User: The target is prefoldin subunit 6: MSLQAKLQTASAEFQKLQIDLARAVEARQKLDAQLSENELVKKEFAQLKPENAVFKLIGPVLVKQDQAEAKTNVETRLDFIRSEMSMSFPTQIKDIEGKQEKKKSELVQMQAALQQQAQQATGPSGP

The starting binder is a nanobody: QVQLVESGGGVVQPGRSLRLSCAASGFTFSKTEMGWYRQAPGKQRELVAVINSSGDTINYADSVKGRFTISRDNSKNTMYLQMNSLKPEDTAVYYCAKELTIGGWMYPDYWGQGTQVTVSS

This is the structural model for those sequences.
């Protein structure tokens, strides 16, 4: 495989890593917003009186919910989000960034090698 | 300060109609879900209807479906309850409620003072 073909393959792989990182960062940002929202819901639910009706929004439908179950659902959701924010996303992003750094170094070396080939093309010719 | 003022209650005969209004102030009405609740003598307050901020998502209690219509006019900061085919069991104090919606949950956080509706012959 030529040096140019290897460069093209490595460049495509680097572009894929850029996309993967952007997706992971975006997913983290969305979940961070959900964390803030669910923490507010937990605070508000602690102040509910027994006669207060609570609804879950499911698409265009409002479903009346038992308060104790609603409080449990919010706490379970918070536990999931906190685990993702503290463990899963930092690990995933660090892994992608490490792969990106390695691939970037490979691209620089291949570009330098290709440039060196072009500069030495005027060297002595043999039979 | 959140203020909710109900009006339009009264005494009517069975089968007649009433239209309740809830004038709202102290919050961004056009971005807020709203509800109607009622409390009959000796009973717990119960849901009648809820409406989302744009007016396109509505939930009714089974006992009022087909007879009551909730609506809103965001330019006037007012919510309405059209009550048709009224029955003696609709007799109650009707309350306007501001609903708080966060994280896919909706629940009341402020109430009006109520308006009496009495349906009797």
């Amino acid at each position: 495989m030529s040096l140019q073909a290897k460069l093209q393959t490595a460049s495509a792989e680097f572009q894929k890593l850029q996309i993967d990182l952007a997706r992971a960062v975006e997913a983290r940002q969305k979940l961070d917003a959900q964390l803030s929202e669910n923490e507010l819901v937990k605070k508000e639910f602690a102040q509910l009186k027994p006669e207060n009706a609570v609804f879950k929004l499911i698409g265009p439908v409002l479903v009346k919910q038992d308060q104790a179950e609603a409080k449990t659902n919010v706490e379970t959701r918070l536990d999931f989000i906190r685990s993702e924010m503290s463990m899963s996303f930092p690990t995933q992003i660090k892994d992608i960034e490490g792969k990106q750094e390695k691939k970037k170094s490979e691209l620089v070396q291949m570009q330098a090698a290709l440039q060196q080939q072009a500069q030495q093309a005027t060297g002595p010719s043999g039979p | 300060q959140v203020q909710l003022v109900e009006s339009g209650g009264g005494v009517v005969q069975p089968g007649r109609s009433l239209r309740l209004s809830c004038a709202a102030s102290g919050f961004t009405f056009s971005k807020t879900e709203m509800g109607w609740y009622r409390q009959a003598p000796g009973k717990q307050r119960e849901l009648v209807a809820v409406i989302n901020s744009s007016g396109d998502t509505i939930n009714y209690a089974d006992s009022v479906k087909g007879r009551f219509t909730i609506s809103r006019d965001n330019s006037k900061n007012t919510m309405y309850l059209q009550m048709n085919s009224l029955k003696p069991e609709d007799t109650a104090v009707y309350y306007c409620a501001k609903e708080l919606t966060i994280g896919g949950w909706m629940y009341p956080d402020y109430w009006g003072q109520g308006t009496q509706v009495t349906v009797s012959s």

Where do they meet?

Reply: The site combines a helical face, including target E37, V41, E44 and F45, with neighbouring strands that carry F55, L57 and L62. The binder's CDR3 makes most of the contacts, with its W105 lodged between helices and strands, while CDR2 and the framework rest on the strand side. All structures and binding effects here come from computation, not measurement. Numbering is sequential along each chain and follows no antibody scheme.

User: Binder Y107, in CDR3, lies against target E44, F45 and L48. How does Y107N alter recognition of the target?

Reply: Predicted recognition worsens. The variant cannot be placed reliably, so its contacts are unknown. A small, polar asparagine probably cannot cover the largely hydrophobic patch under the tyrosine ring.

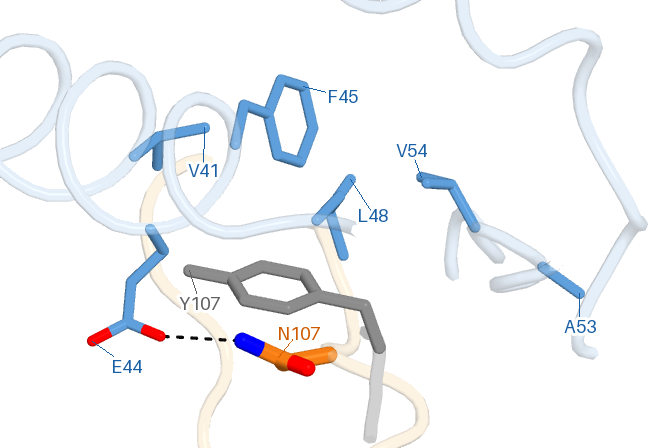
Y107N, with the old side chain in gray, the new one in orange and target residues, including E44, F45 and L48, in blue. Here and below, any dashes link polar atoms that lie close in one sampled model; the text goes by what most predictions agree on, which may be fewer bonds.

User: Next door, binder P108 touches target loop residue N52. What's the likely effect of P108L?

Reply: Likely a loss in predicted binding, and no dependable pose emerges. Proline restricts the backbone, so it may hold CDR3 in a shape that leucine does not maintain.

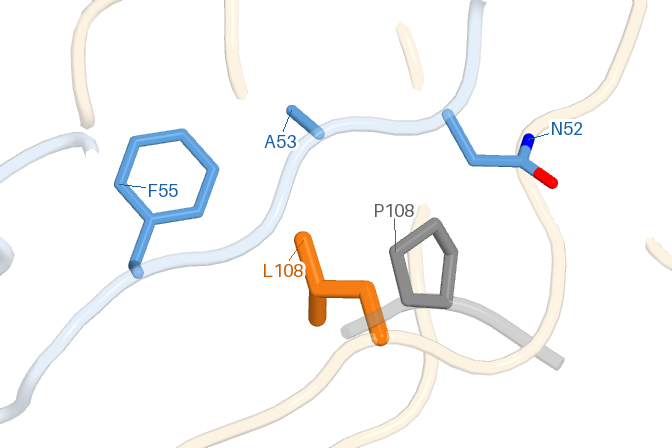
P108L beside target N52, A53 and F55.

User: Binder L100, in CDR3, rests against target E44. Does L100Y hurt binding?

Reply: No, predicted binding is essentially unchanged. Tyrosine also rests against E44, and its ring apparently adds little. The parent sequence keeps leucine.

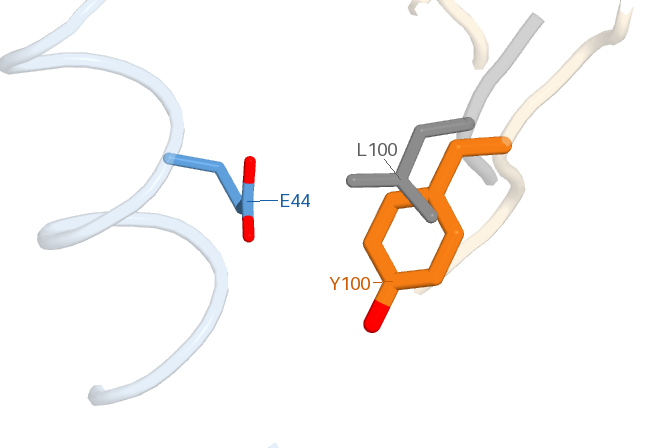
L100Y beside target E44.

User: Back at the proline touching target N52, does P108M sacrifice binding strength?

Reply: Yes, predicted strength falls, and the binder's placement is uncertain. Methionine adapts well to awkward spaces, which suggests that the trouble goes beyond leucine's shape.

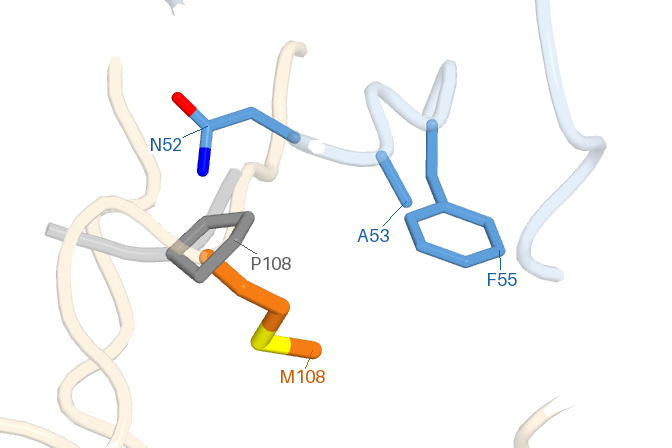
P108M with target N52, A53 and F55.

User: How does P108F, putting an aromatic ring at that same contact, alter recognition?

Reply: Recognition is predicted to worsen. There is no trustworthy pose to inspect, but a larger hydrophobic surface does not seem to make up for losing proline.

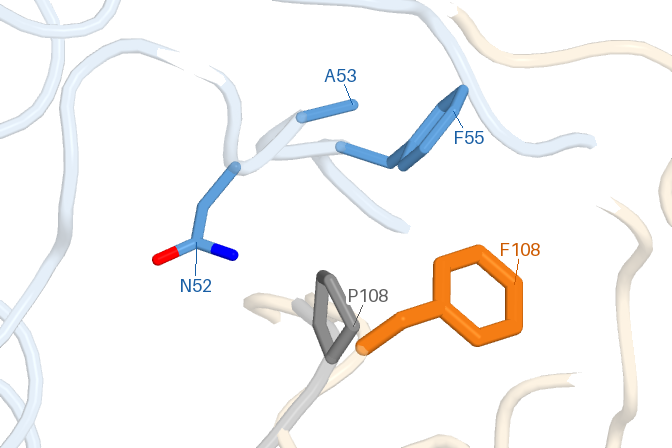
P108F near target N52, A53 and F55.

User: And the likely effect of P108I, again beside target N52?

Reply: A loss in binding is predicted, with the pose again unresolved. Isoleucine branches close to the backbone and limits its motion, but presumably not as proline's ring does.

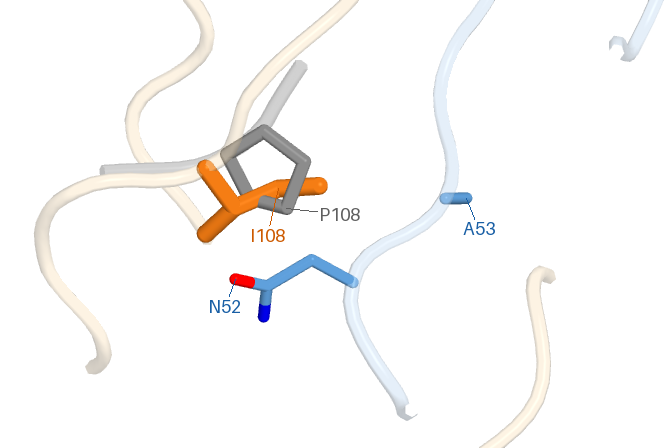
P108I laid onto the parent's pose, with target N52 and A53.

User: Binder G103, in CDR3, only grazes target E37, V41 and K56. Does G103K hurt binding?

Reply: Yes, it is predicted to hurt, and the variant has no reliable placement. Lysine could in principle pair with target E37, but the loop may need glycine's small size or backbone freedom. The starting design remains the parent sequence.

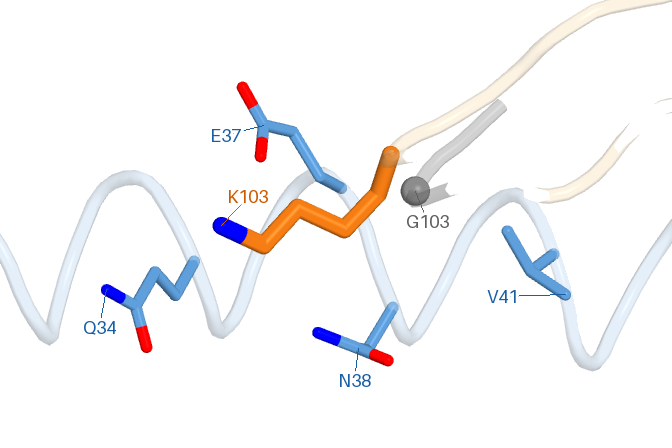
G103K with target Q34, E37, N38 and V41.

User: In CDR2, binder T57 contacts target L62. Does T57Y sacrifice binding strength?

Reply: No, predicted strength improves greatly. Tyrosine spans target P60, V61 and L62, probably covering a hydrophobic stretch that threonine is too short to reach across. Binder framework residue Y37 also trades its packing against target A53 for a hydrogen bond to that residue's backbone. This variant becomes the parent sequence.

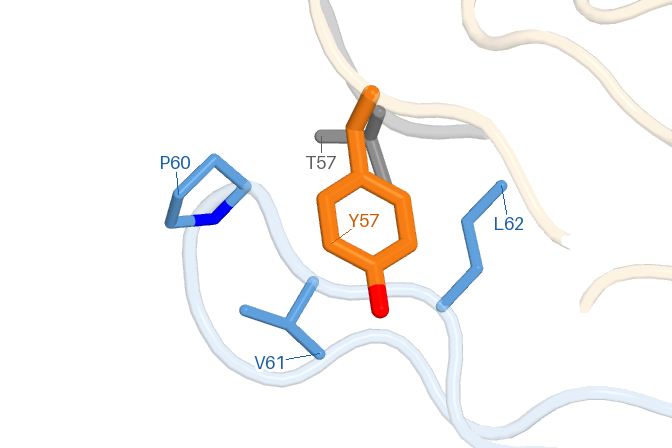
T57Y with target P60, V61 and L62, the old binder laid onto the new pose.

User: Its CDR2 neighbour I58 makes no lasting contact with the target. How does I58T alter recognition?

Reply: Modelled recognition improves. Threonine makes no lasting contact either, and binder Y57 stops touching target L62, so the contacts do not explain the gain. The parent sequence now carries T57Y+I58T.

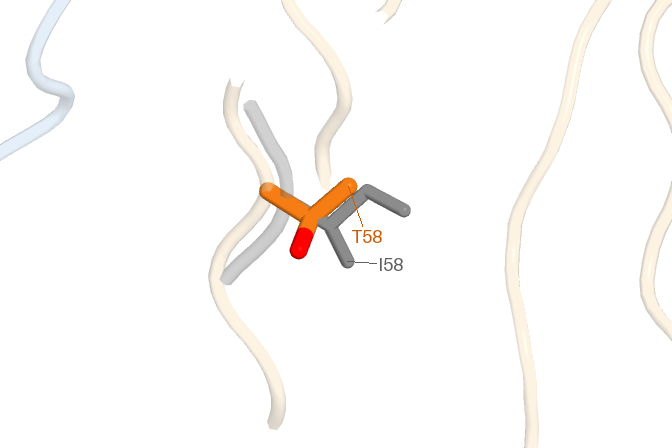
I58T, with no target residue close enough to be drawn.

User: Binder T101, in CDR3, leans on target L57. What's the likely effect of T101V?

Reply: Likely no real change in predicted binding. The similarly shaped valine keeps that contact, suggesting that the hydroxyl matters little. Binder Y57 regains target L62, while binder M106 loses target L57. The parent sequence keeps threonine.

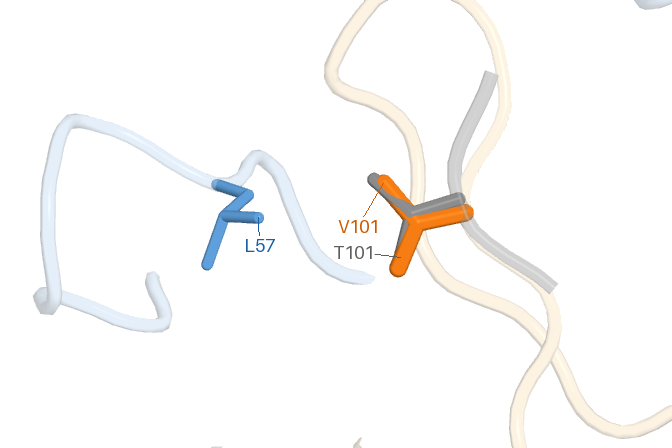
T101V beside target L57.

User: Binder N59, in CDR2, sits against target F55 and hydrogen-bonds to the backbone of target L62. Does N59L hurt binding?

Reply: Yes, predicted binding suffers badly. Leucine only brushes those residues, and its side chain cannot form the hydrogen bond, a likely cause of the loss. Binder Y57 now touches target L62 and bonds to its backbone, but leaves target P60. Binder Y37 also loses its bond to target A53, and binder M106 its contact with target L57.

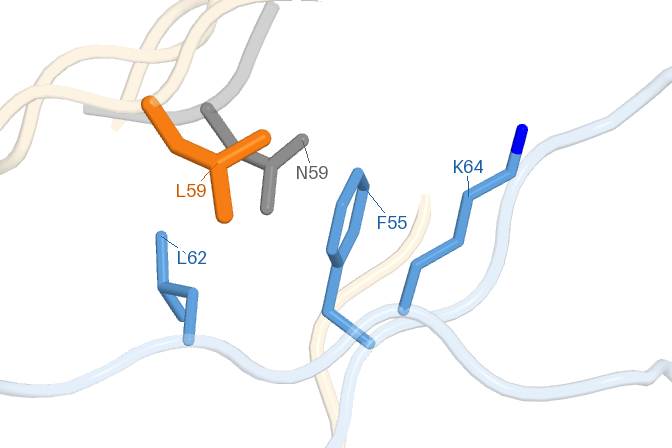
N59L with target F55, L62 and K64.

User: In the parent sequence, binder Y57 covers target P60 and V61. Does Y57I sacrifice binding strength?

Reply: Yes, computed strength drops sharply. Isoleucine just skims P60, and binder T101 and M106 both lose contact with target L57. Hydrophobic character alone seems insufficient without a ring's reach and flat face.

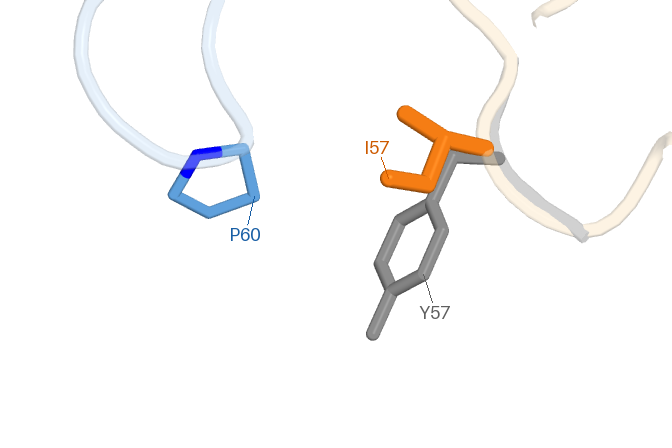
Y57I with target P60, the old binder laid onto the new pose.

User: Binder I102, in CDR3, nestles against target helix residues E37, L40 and V41. How does I102V alter recognition?

Reply: Predicted recognition is about the same. Valine meets the same residues, so isoleucine's extra carbon appears dispensable. The substitution is not carried forward.

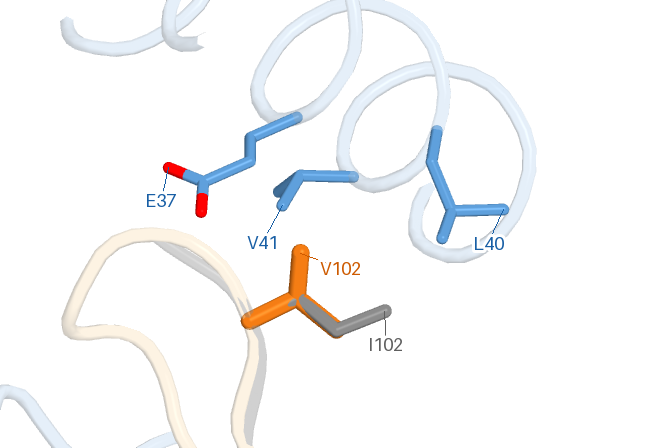
I102V with target E37, L40 and V41.

User: Binder I51, in CDR2, has only a glancing contact with target L62. What's the likely effect of I51W?

Reply: A large loss in binding is expected. Tryptophan finds no steady partner on the target, and contacts shift around it. Binder Y37, N59 and Y107 gain packing against target F55, L62 and V54, respectively. However, binder Y37 loses its hydrogen bond to target A53, binder L47 leaves that same residue, and binder V50 leaves target F55. Position 51 usually faces into a nanobody's fold, so the bulky ring may distort the binding surface from beneath.

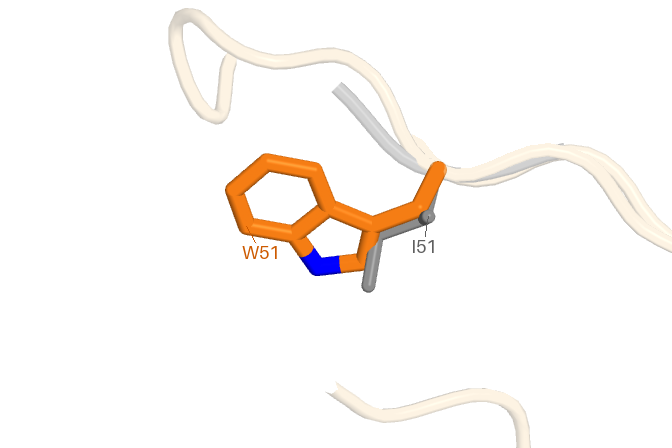
I51W, with the old binder laid onto the new pose and no target residue near enough to be drawn.

User: Returning to binder Y57, over target P60 and V61, does Y57F hurt binding?

Reply: No, expected binding is essentially unchanged. Phenylalanine keeps both contacts. Set beside the results for threonine and isoleucine, this suggests that the ring matters much more than the hydroxyl. Tyrosine stays in the parent sequence.

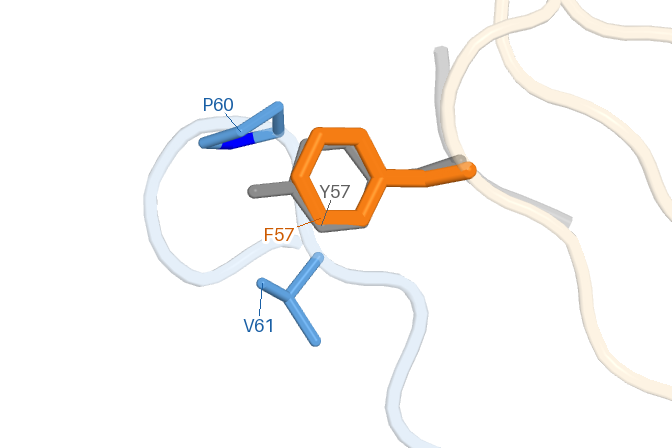
Y57F with target P60 and V61.

User: Binder G104, in CDR3, forms a backbone-to-backbone hydrogen bond with target L57. Does G104E sacrifice binding strength?

Reply: No, predicted strength is preserved. The backbone bond survives, and glutamate lies against target K56 without forming a salt bridge. The backbone probably does the main work here, and the parent sequence keeps glycine.

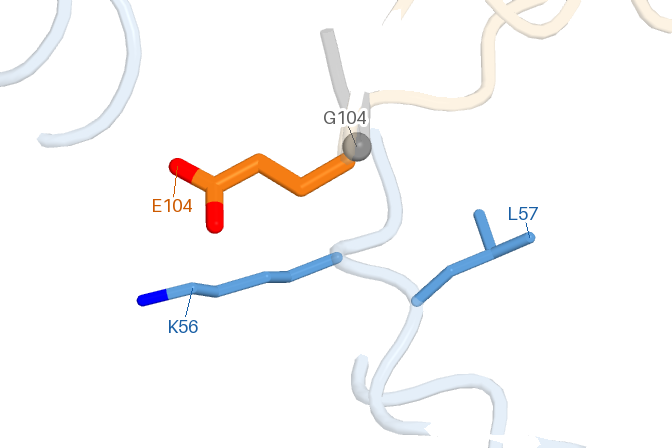
G104E with target K56 and L57.

User: In the current parent sequence, binder L100 no longer has a steady target contact. How does L100K alter recognition?

Reply: Recognition is predicted to improve. Lysine lies along target E44 and forms a salt bridge with it. Complementary charge is the likely reason, since the uncharged tyrosine touches E44 in the earlier background without benefit. L100K joins the parent sequence.

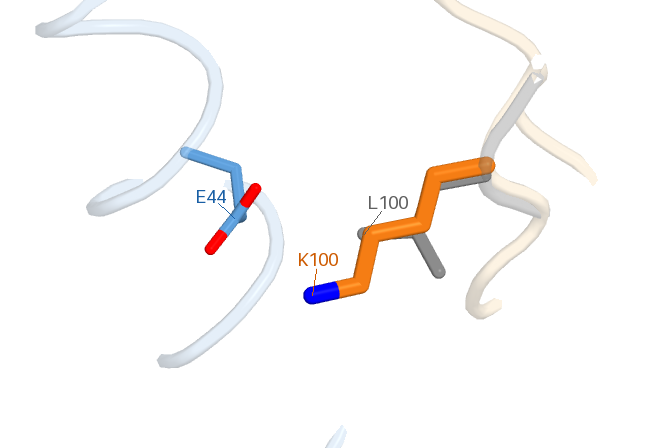
L100K beside target E44.

User: Binder P108 still touches target N52. What's the likely effect of P108V in this background?

Reply: Likely a loss in modelled binding. Valine leaves target N52 and only grazes target A53. Binder Y37 packs against A53 instead of hydrogen-bonding to it, binder N59 loses target F55, and binder Y57 regains target L62. As with the other replacements here, losing proline's backbone constraint is a plausible cause.

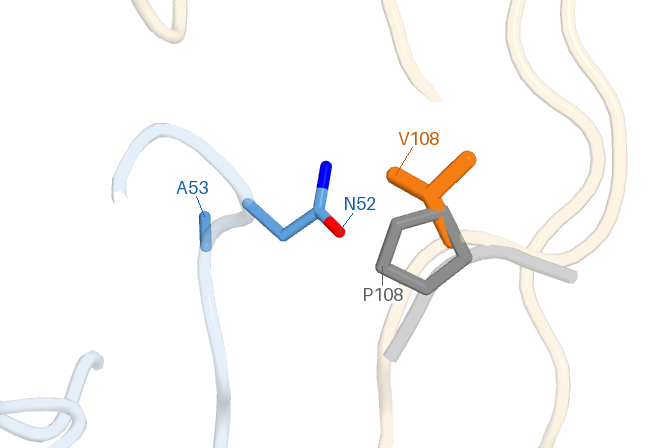
P108V with target N52 and A53.

User: Which variant ranks best overall?

Reply: T57Y+I58T+L100K is predicted to bind far better than the starting design, with moderate confidence in its modelled interface. Its sequence is: QVQLVESGGGVVQPGRSLRLSCAASGFTFSKTEMGWYRQAPGKQRELVAVINSSGDYTNYADSVKGRFTISRDNSKNTMYLQMNSLKPEDTAVYYCAKEKTIGGWMYPDYWGQGTQVTVSS

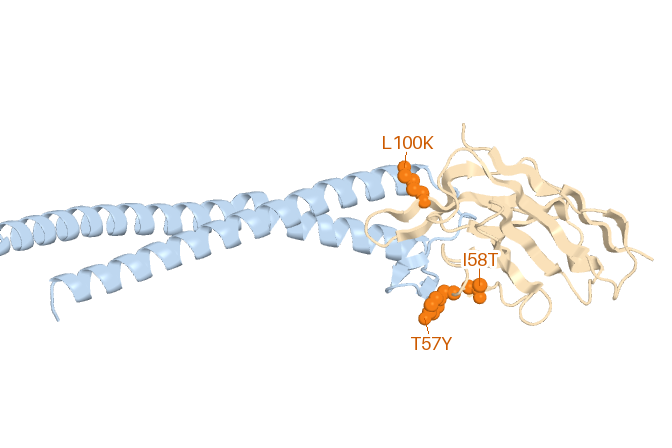
The whole final complex, with the target in pale blue, the binder in pale orange and the T57Y+I58T+L100K side chains as orange spheres.

User: What does this target want from a binder?

Reply: The predictions favor a CDR3 that covers the target's hydrophobic patches and pairs with its strand. Binder W105 sits among target residues including V41, F45, V54 and V74, although no variant tests it. The backbones of binder G104 and M106 bond to target L57 and F55, respectively. Along the helix, the favored binder residues are tyrosine at 107, isoleucine or valine at 102, and a positively charged lysine at 100, facing target E44.

In CDR2, the predictions favor an aromatic ring at 57, over target P60 and V61, and asparagine at 59, bonding to the backbone of target L62. They also prefer threonine to isoleucine at 58, for reasons that remain unclear.

They disfavor a small polar residue like asparagine at binder position 107, isoleucine at 57 and leucine at 59. They also argue against replacing P108, or putting lysine at 103 or tryptophan at 51. Those binder positions touch little of the target, but probably shape the loops that do.